A site built mostly from loops poses an awkward chemical problem: a binder has to cover scattered hydrophobic side chains while accommodating the charges and exposed backbone between them. The target here, thiamine phosphate synthase YjbQ (UPF0047 family) from Bacillota, presented such a surface to a helical minibinder of 83 residues.

Target sequence: MIKINYIELETRYPKIYFFNITDEIKARIAESGISNGTVTVQSLHTTCAIFFEEYVHDEDPNGTDYLQLDLNRCLRKIFPDEVAFNDNYYYPGPKHMNREGRPHFDFQGISLNGPAHLKSTMIGASQTFVIDQGVLQSGPFGSIWFVDFDTTRPRKRKCVLCINGE

Starting binder sequence: KFWGLSPREVIELFAFEMFRQYYYGGLRGRFEKLLKFAREEGISDEETVKIFREFVEKFKEENPDFEEPFEVLKEFIEFVEKN

Computed backbone of the complex, before any changes:
Amino acid sequence: MIKINYIELETRYPKIYFFNITDEIKARIAESGISNGTVTVQSLHTTCAIFFEEYVHDEDPNGTDYLQLDLNRCLRKIFPDEVAFNDNYYYPGPKHMNREGRPHFDFQGISLNGPAHLKSTMIGASQTFVIDQGVLQSGPFGSIWFVDFDTTRPRKRKCVLCINGE
Amino acid sequence: KFWGLSPREVIELFAFEMFRQYYYGGLRGRFEKLLKFAREEGISDEETVKIFREFVEKFKEENPDFEEPFEVLKEFIEFVEKN
């Protein structure tokens, strides 16, 4: 049996959003009637990623969990957020900036979200978790996160759940 | 590197990048890079602050829900006054 669901999320510029979607996933598993199998959680956006990690309770003033702040702090050492004032990145190039039908521009037609793309690529867009006797196998400390690294504009985001089993 | 932008537009681009980084640190280093760029282009610190302020005001008109640009502007002015 296969059940397909979507989770919709909204972001507010100009911050990175870490959504703990564990409870939404558990609810969809319960609604599916599937007791044994898998759930695949997949981002539909190239600047967003899916990962498994602990929620550690301490938060900054904007409600971002300390461990997730540390994740981005460390990722920034590999993928600096500066696009305009260094030569870290080939992207965006002139073909991208001038392509017909381009749906979105960040600043004066310049795409500045390259670091968000690369951070998301490094983490990954799709993760699979086990369901055993109706229970998401996340262990005592695990949560499932959807992260949006793109701080350029408020966005409506989706991820897809594929629940497969019996 | 600057995609054919004028020096004024580059200052505005730098300001835009700073708004996105307000919560994540590194503004002091970006202020230094911005002022270095502007001075190399023959733009006074006073004129750079004016361009930055004008862009913040324009950005807020288009994006009224975001207060972060004013906080960045305040920090930039303080940085320029001390350096």
């Amino acid at each position: 049996m296969i059940k397909i669901n979507y989770i919709e999320l909204e972001t507010r510029y100009p911050k990175i959003y870490f959504f703990n979607i564990t409870d939404e996933i558990k609810a969809r598993i319960a609604e599916s009637g599937i007791s044994n199998g898998t759930v695949t959680v997949q981002s539909l956006h190239t600047t967003c990623a899916i990962f498994f990690e602990e929620y550690v309770h301490d938060e900054d003033p904007n409600g971002t969990d300390y461990l997730q702040l540390d994740l981005n702090r460390c990722l920034r050492k590999i993928f600096p957020d500066e696009v305009a004032f260094n030569d870290n990145y080939y992207y965006p190039g002139p073909k991208h900036m001038n392509r017909e039908g381009r749906p979105h521009f960040d600043f004066q037609g310049i795409s500045l979200n390259g670091p968000a793309h690369l951070k998301s690529t490094m983490i990954g867009a799709s993760q699979t978790f086990v369901i055993d006797q109706g229970v998401l196998q996340s262990g005592p400390f695990g949560s499932i996160w959807f992260v949006d690294f793109d701080t350029t504009r408020p966005r409506k985001r989706k991820c897809v759940l594929c629940i497969n089993g019996e | 590197k600057f995609w054919g932008l004028s020096p004024r537009e580059v200052i505005e681009l730098f300001a835009f990048e700073m708004f996105r980084q307000y919560y994540y640190g590194g503004l002091r280093g970006r202020f230094e890079k911005l002022l270095k760029f502007a001075r190399e282009e023959g733009i006074s610190d006073e004129e750079t602050v004016k361009i930055f302020r004008e862009f913040v005001e324009k950005f807020k008109e288009e994006n009224p829900d975001f207060e972060e640009p004013f906080e960045v502007l305040k920090e930039f002015i303080e940085f320029v006054e001390k350096n």

Each mutant was built from the best design so far, called the reference, and compared with it. All structures and outcomes were computed, and none was confirmed by experiment.

## Mutant 1: K33->A and F55->W

In the binder, K33 on helix 2 had no stable target contact, while F55 on helix 3 rested against target F107. The mutant was predicted to bind more weakly. W55 only grazed F107, and binder W3 and L5 lost target I110. The larger ring may have fitted poorly, though neither mutation was tested alone.

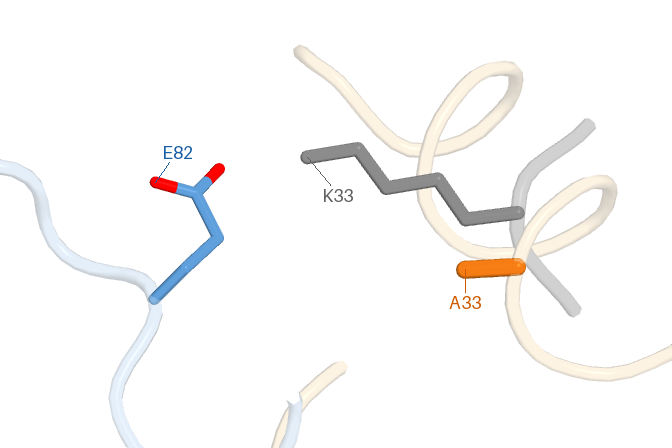
K33->A near target E82, with the old side chain in gray, the new one in orange and the target in blue. Here and below, any dashes link polar atoms that lie close in one sampled model; some don't hold up in repeat predictions, and the text doesn't count them.

## Mutant 2: F19->Y and R20->Y

On helix 1, F19 skimmed target P14, while R20 lay against target L112 and T152 and hydrogen-bonded to the L112 backbone. Predicted binding was about the same, so the reference stayed. Y19 remained peripheral, and Y20 met target Y13, P14, T151 and T152, bonding to the T152 backbone. One set of contacts seemed to have replaced another of similar worth.

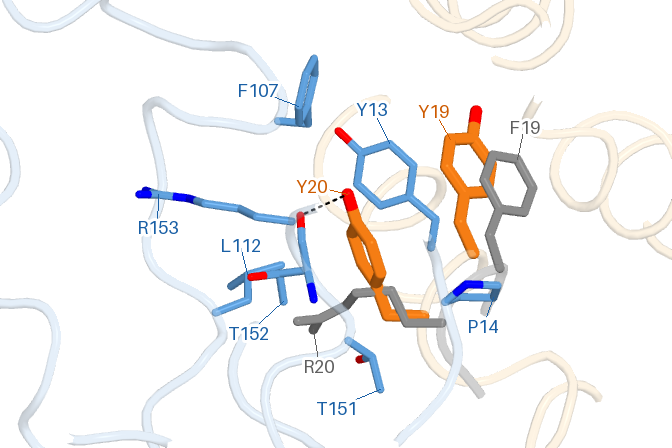
R20->Y and F19->Y among target Y13, P14, L112, T151 and T152.

## Mutant 3: L5->E and E68->Q

The binder's loop residue L5 leaned on target I110, and E68 in helix 4 touched target P14. Together the mutations gave a design predicted to bind more weakly. Q68 kept P14, but E5 found no lasting partner, and binder W3 lost target V83, A84 and I110. A charge probably suited this hydrophobic patch poorly, although Q68 may have shared the blame.

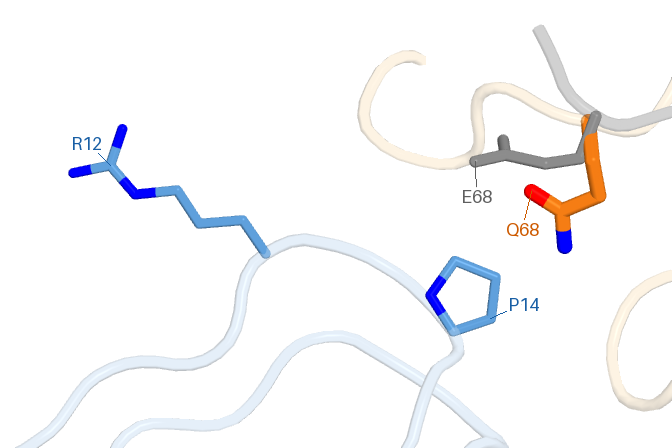
E68->Q beside target R12 and P14.

## Mutant 4: F66->L

F66, in the loop before helix 4, spread across target R12, Y13, P14 and P154. Leucine left predicted binding essentially unchanged and was not adopted. L66 touched only Y13, while binder W3 gained target M97 and binder Y23 gained target K15. Either the ring's wider reach mattered little or these gains offset its loss.

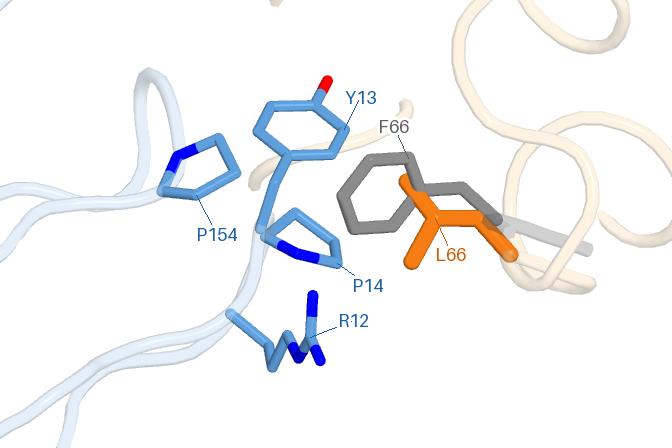
F66->L with target R12, Y13, P14 and P154.

## Mutant 5: E9->D and E68->Q

E9 on helix 1 brushed target F107 and Q108, and E68 sat against target P14. This pair was predicted to bind more weakly. D9 only skimmed target F105, Q68 retained P14, and binder E17 lost its packing against target A84. Both mutants containing Q68 had fared worse, hinting that the charge at 68 was useful without isolating it.

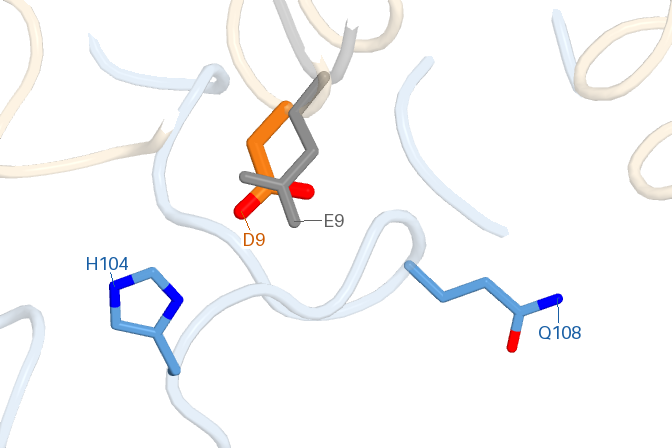
E9->D near target H104 and Q108.

## Mutant 6: E17->M and Y24->F

E17 on helix 1 hydrogen-bonded to the backbone of target V83 and A84. Y24, in the next loop, lay against target K15 and I16, bonded to the I16 backbone, and used its own backbone to bond to target R76. The mutant was predicted to bind far more weakly. No reliable pose emerged, so new contacts could not be read. Both mutations removed side-chain hydrogen-bonding groups, and either loss could have been responsible.

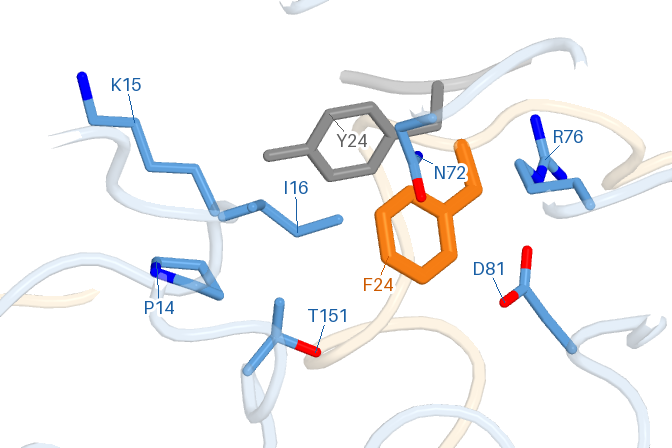
Y24->F among target K15, I16, R76 and T151.

## Mutant 7: F59->Y

F59 on helix 3 made no consistent contact with the target. With tyrosine there, the binder was predicted to bind more tightly and became the reference. Y59 had no regular partner either, so its own contacts did not explain the gain. Elsewhere, binder W3, R20 and D65 gained contacts with target M97, T151 and R12, respectively, perhaps through a small shift in the pose.

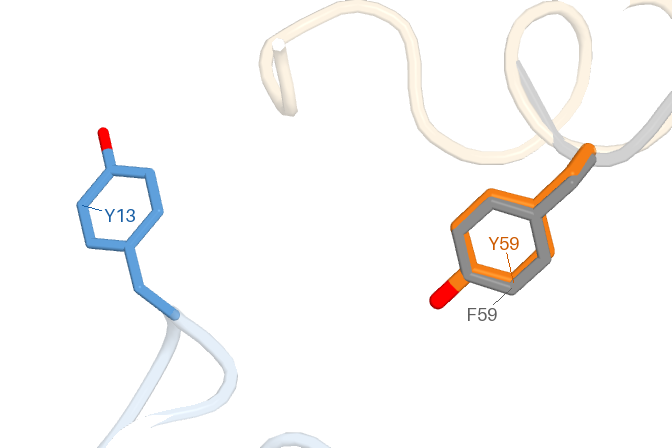
F59->Y near target Y13.

## Mutant 8: E17->R

In the new reference, E17 nestled against target V83, A84 and F85 and hydrogen-bonded to their backbone. The arginine mutant was predicted to bind far more weakly, and it could not be placed with confidence. A carboxylate accepts hydrogen bonds from backbone NH groups, whereas arginine is a longer, positively charged donor, so it probably could not take over that role.

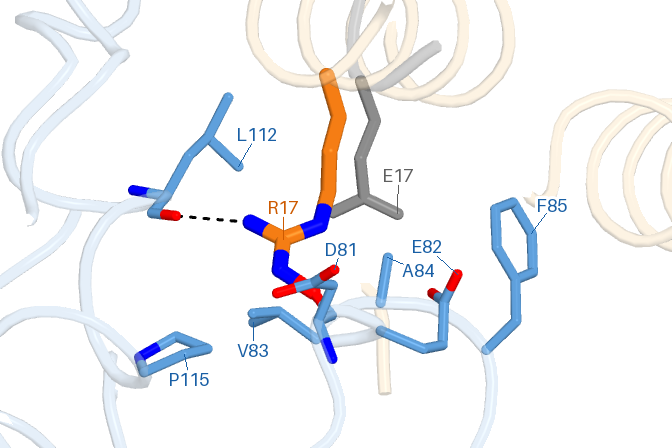
E17->R beside target E82, V83, A84 and F85.

## Mutant 9: D65->E

The binder's loop residue D65 formed a salt bridge with target R12. Lengthening it by one methylene gave a mutant predicted to bind more weakly. E65 lost the bridge and scarcely met R12. Since the charge was unchanged, the likely cause was the position of the carboxylate.

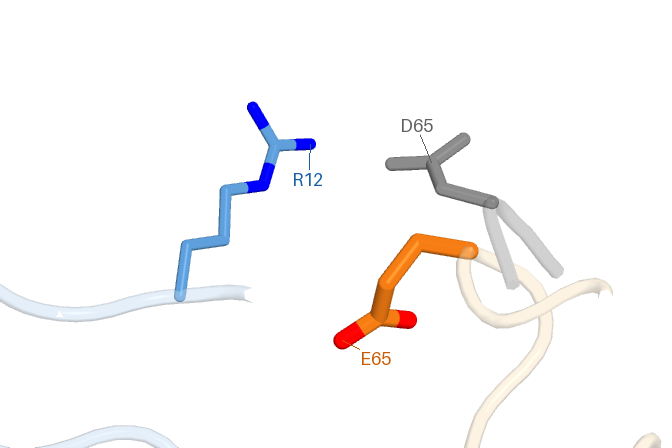
D65->E beside target R12.

## Mutant 10: W3->L and R30->V

W3, in the binder's first loop, lay among target V83, A84, P92, M97 and I110 and hydrogen-bonded to the P92 backbone. R30 on helix 2 formed a salt bridge with target E82 and touched target F85, close to the like charge of target R76. The mutant was predicted to bind far more weakly, with no trustworthy pose. Smaller aliphatic side chains presumably replaced neither the reach nor the polar bonds, but the cost could not be divided between them.

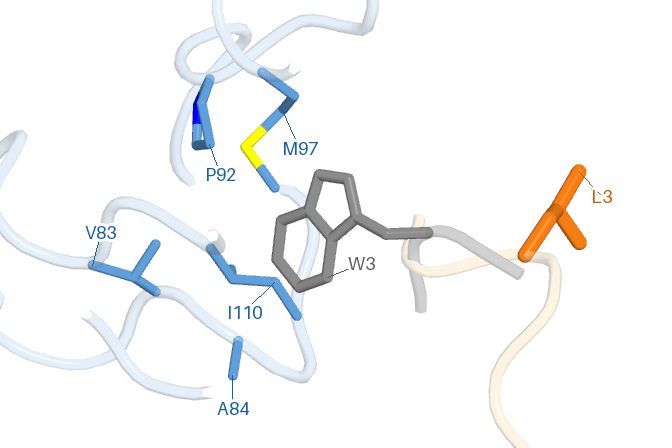
W3->L among target V83, A84, P92, M97 and I110.

## Mutant 11: R20->T and Q21->H

Near the end of helix 1, R20 touched target P14 and hydrogen-bonded with target T151 and T152, while Q21 touched target D81 and bonded to T151. This mutant was predicted to bind more tightly, and both mutations were carried forward. T20 met target Y13 and T152 and kept its backbone bond to T151, and H21 stayed on D81. Binder Y24 now reached T151 and binder Y59 bonded to Y13, although the D65 salt bridge to target R12 disappeared. The pair may have let neighboring residues settle closer.

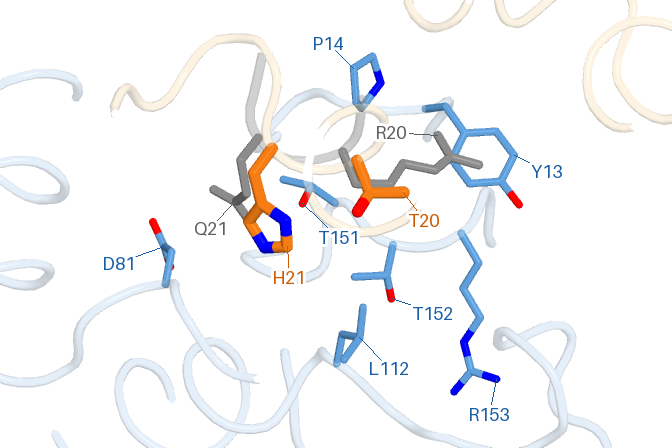
R20->T and Q21->H with target Y13, D81, T151 and T152.

## Mutant 12: G26->E and Y59->F

G26 sat in a binder loop without a stable target contact, and Y59 hydrogen-bonded to target Y13. Predicted to bind more tightly, the mutant became the reference. E26 gained no partner, the restored F59 rested against Y13, and binder E17 gained a bond to the backbone of target F85. The hydroxyl at 59 thus seemed dispensable in this setting. E26 may have helped by restraining the loop, but its effect was not isolated.

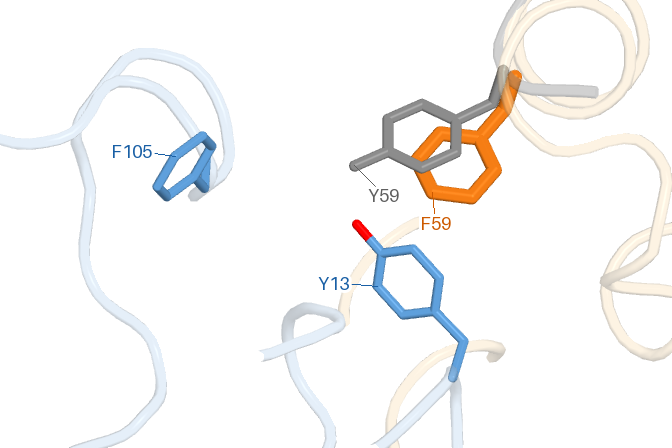
Y59->F near target Y13 and F105.

## Mutant 13: N63->F

N63, in the loop after helix 3, made only glancing contact with target Y13. The mutant was predicted to bind far more weakly. F63 did cover target Y13, P14 and P154, but binder W3 and E17 lost their bonds to the backbone of target P92 and F85, respectively. New packing at one edge may have pulled the binder away from more valuable interactions.

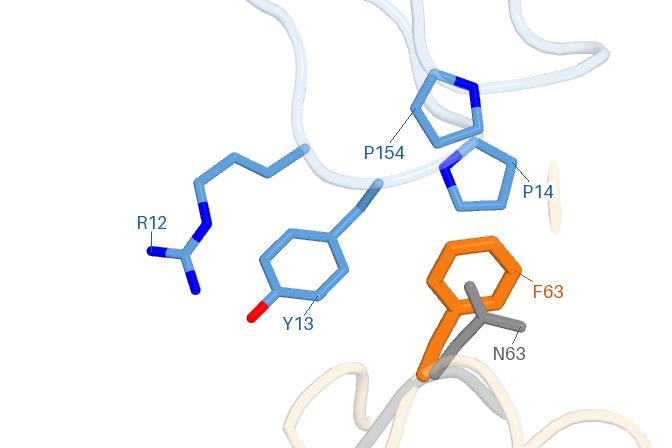
N63->F with target R12, Y13, P14 and P154, the old binder overlaid on the new pose.

## Mutant 14: L13->F and E17->R

On helix 1, L13 fitted among target A84, F107 and L112, and E17 held the target backbone from V83 to F85. The double mutant was predicted to bind far more weakly. F13 kept the same partners, whereas R17 bonded to the backbone of target D81 and L112 instead. Given mutant 8, the arginine was the likelier cause.

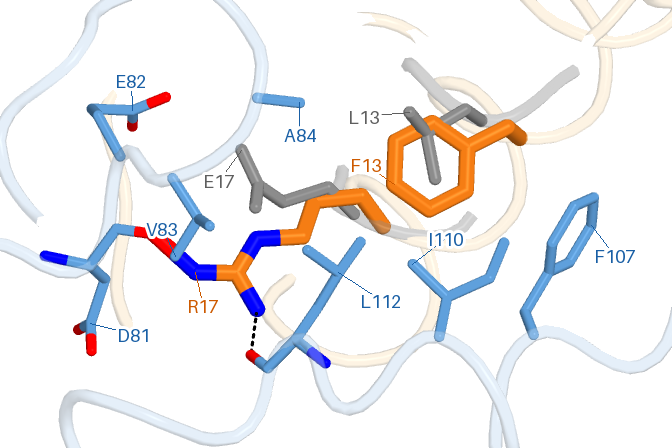
E17->R and L13->F among target D81, V83, A84, F107 and L112.

## Mutant 15: F16->Y

F16 on helix 1 lay against target F107, L112 and T152. Predicted binding hardly changed, and the reference was retained. Y16 kept F107 and L112 and hydrogen-bonded to the T152 backbone. That bond may only have repaid the cost of taking the hydroxyl out of water.

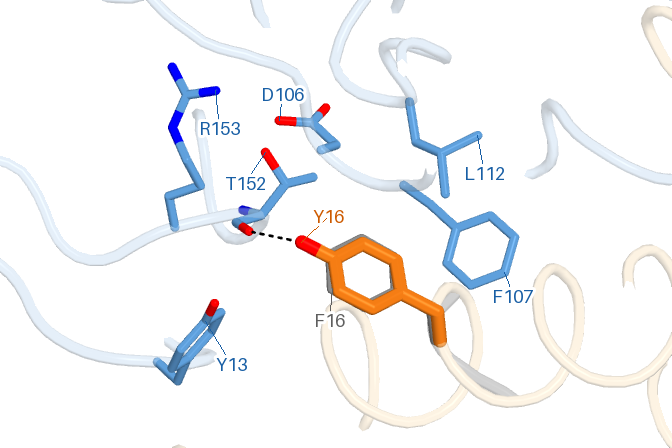
F16->Y with target F107, L112 and T152.

## Mutant 16: L13->W and K33->H

Binder L13 touched target A84, F107 and L112, while K33 by now lay on target F85 and hydrogen-bonded to target N86. The resulting design was predicted to bind more weakly. W13 exchanged F107 for target I110, which binder W3 lost, and H33 kept F85 but not the N86 bond. Crowding by the new indole and the shorter reach of histidine were both plausible causes.

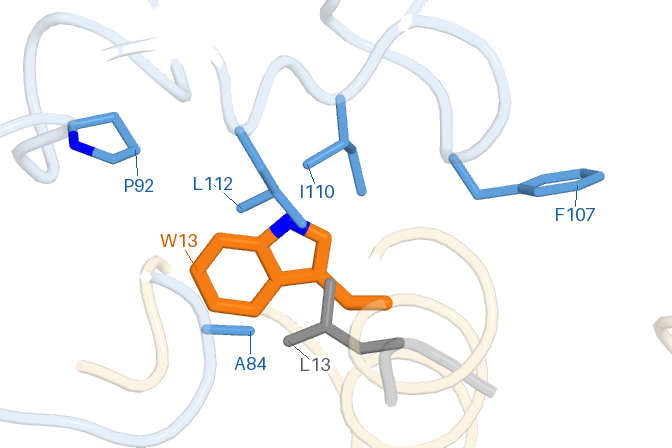
L13->W among target A84, P92, F107, I110 and L112.

## Mutant 17: W3->F and F19->I

Binder W3 still occupied its hydrophobic patch and bonded to the backbone of target P92, while F19 only brushed target P14. The mutant was predicted to bind more weakly. I19 remained marginal, but F3 touched only target P94, and binder E17 lost its hold on target F85. Phenylalanine lacks the breadth and NH donor of an indole, making position 3 the more probable source of the loss.

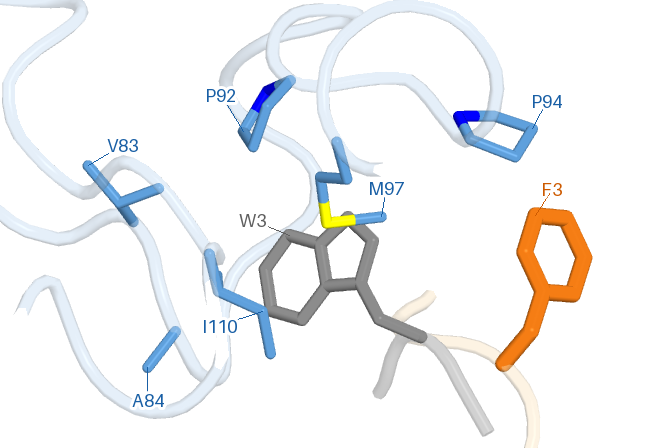
W3->F with target V83, A84, P92, P94, M97 and I110.

## What the predictions favored

The best design was mutant 12, predicted to bind far more tightly than the start, with a confidently modelled interface. It carried R20->T, Q21->H and G26->E, position 59 having returned to phenylalanine.

Final binder sequence: KFWGLSPREVIELFAFEMFTHYYYGELRGRFEKLLKFAREEGISDEETVKIFREFVEKFKEENPDFEEPFEVLKEFIEFVEKN

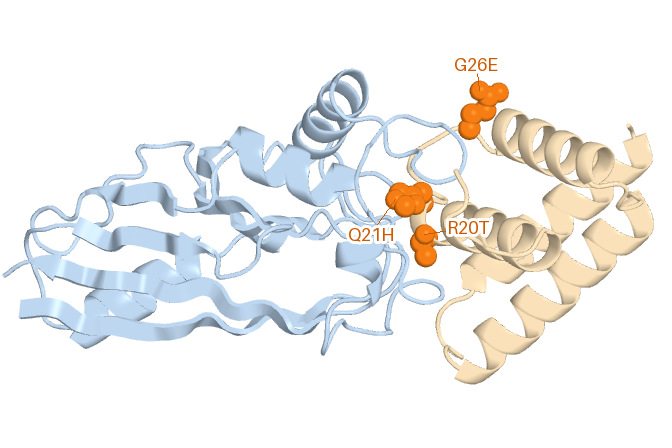
The final complex, with the target in pale blue, the binder in pale orange and side chains that differ from the start as orange spheres.

The predictions favored a binder that satisfied the target's exposed loop backbone. The clearest case was glutamate at 17, facing target V83 to F85. Tryptophan at 3, bonded to target P92, also appeared important, though it was only changed in double mutants. The same caveat applied to binder Y24, R30 and K33, which made polar bonds to target I16, E82 and N86, respectively.

Around these, the favored design placed hydrophobic side chains at 5, 13, 16 and 55 over target F107, I110 and L112. It paired threonine at 20 with histidine at 21, and had glutamate at 26 and an aromatic ring at 59. Tyrosine at 16 and leucine at 66 were tolerated without benefit. The predictions argued against arginine at 17 and a bulky ring at 63, and more tentatively against a smaller residue at 3, a charge at 5, tryptophan at 13 or 55, and glutamine at 68.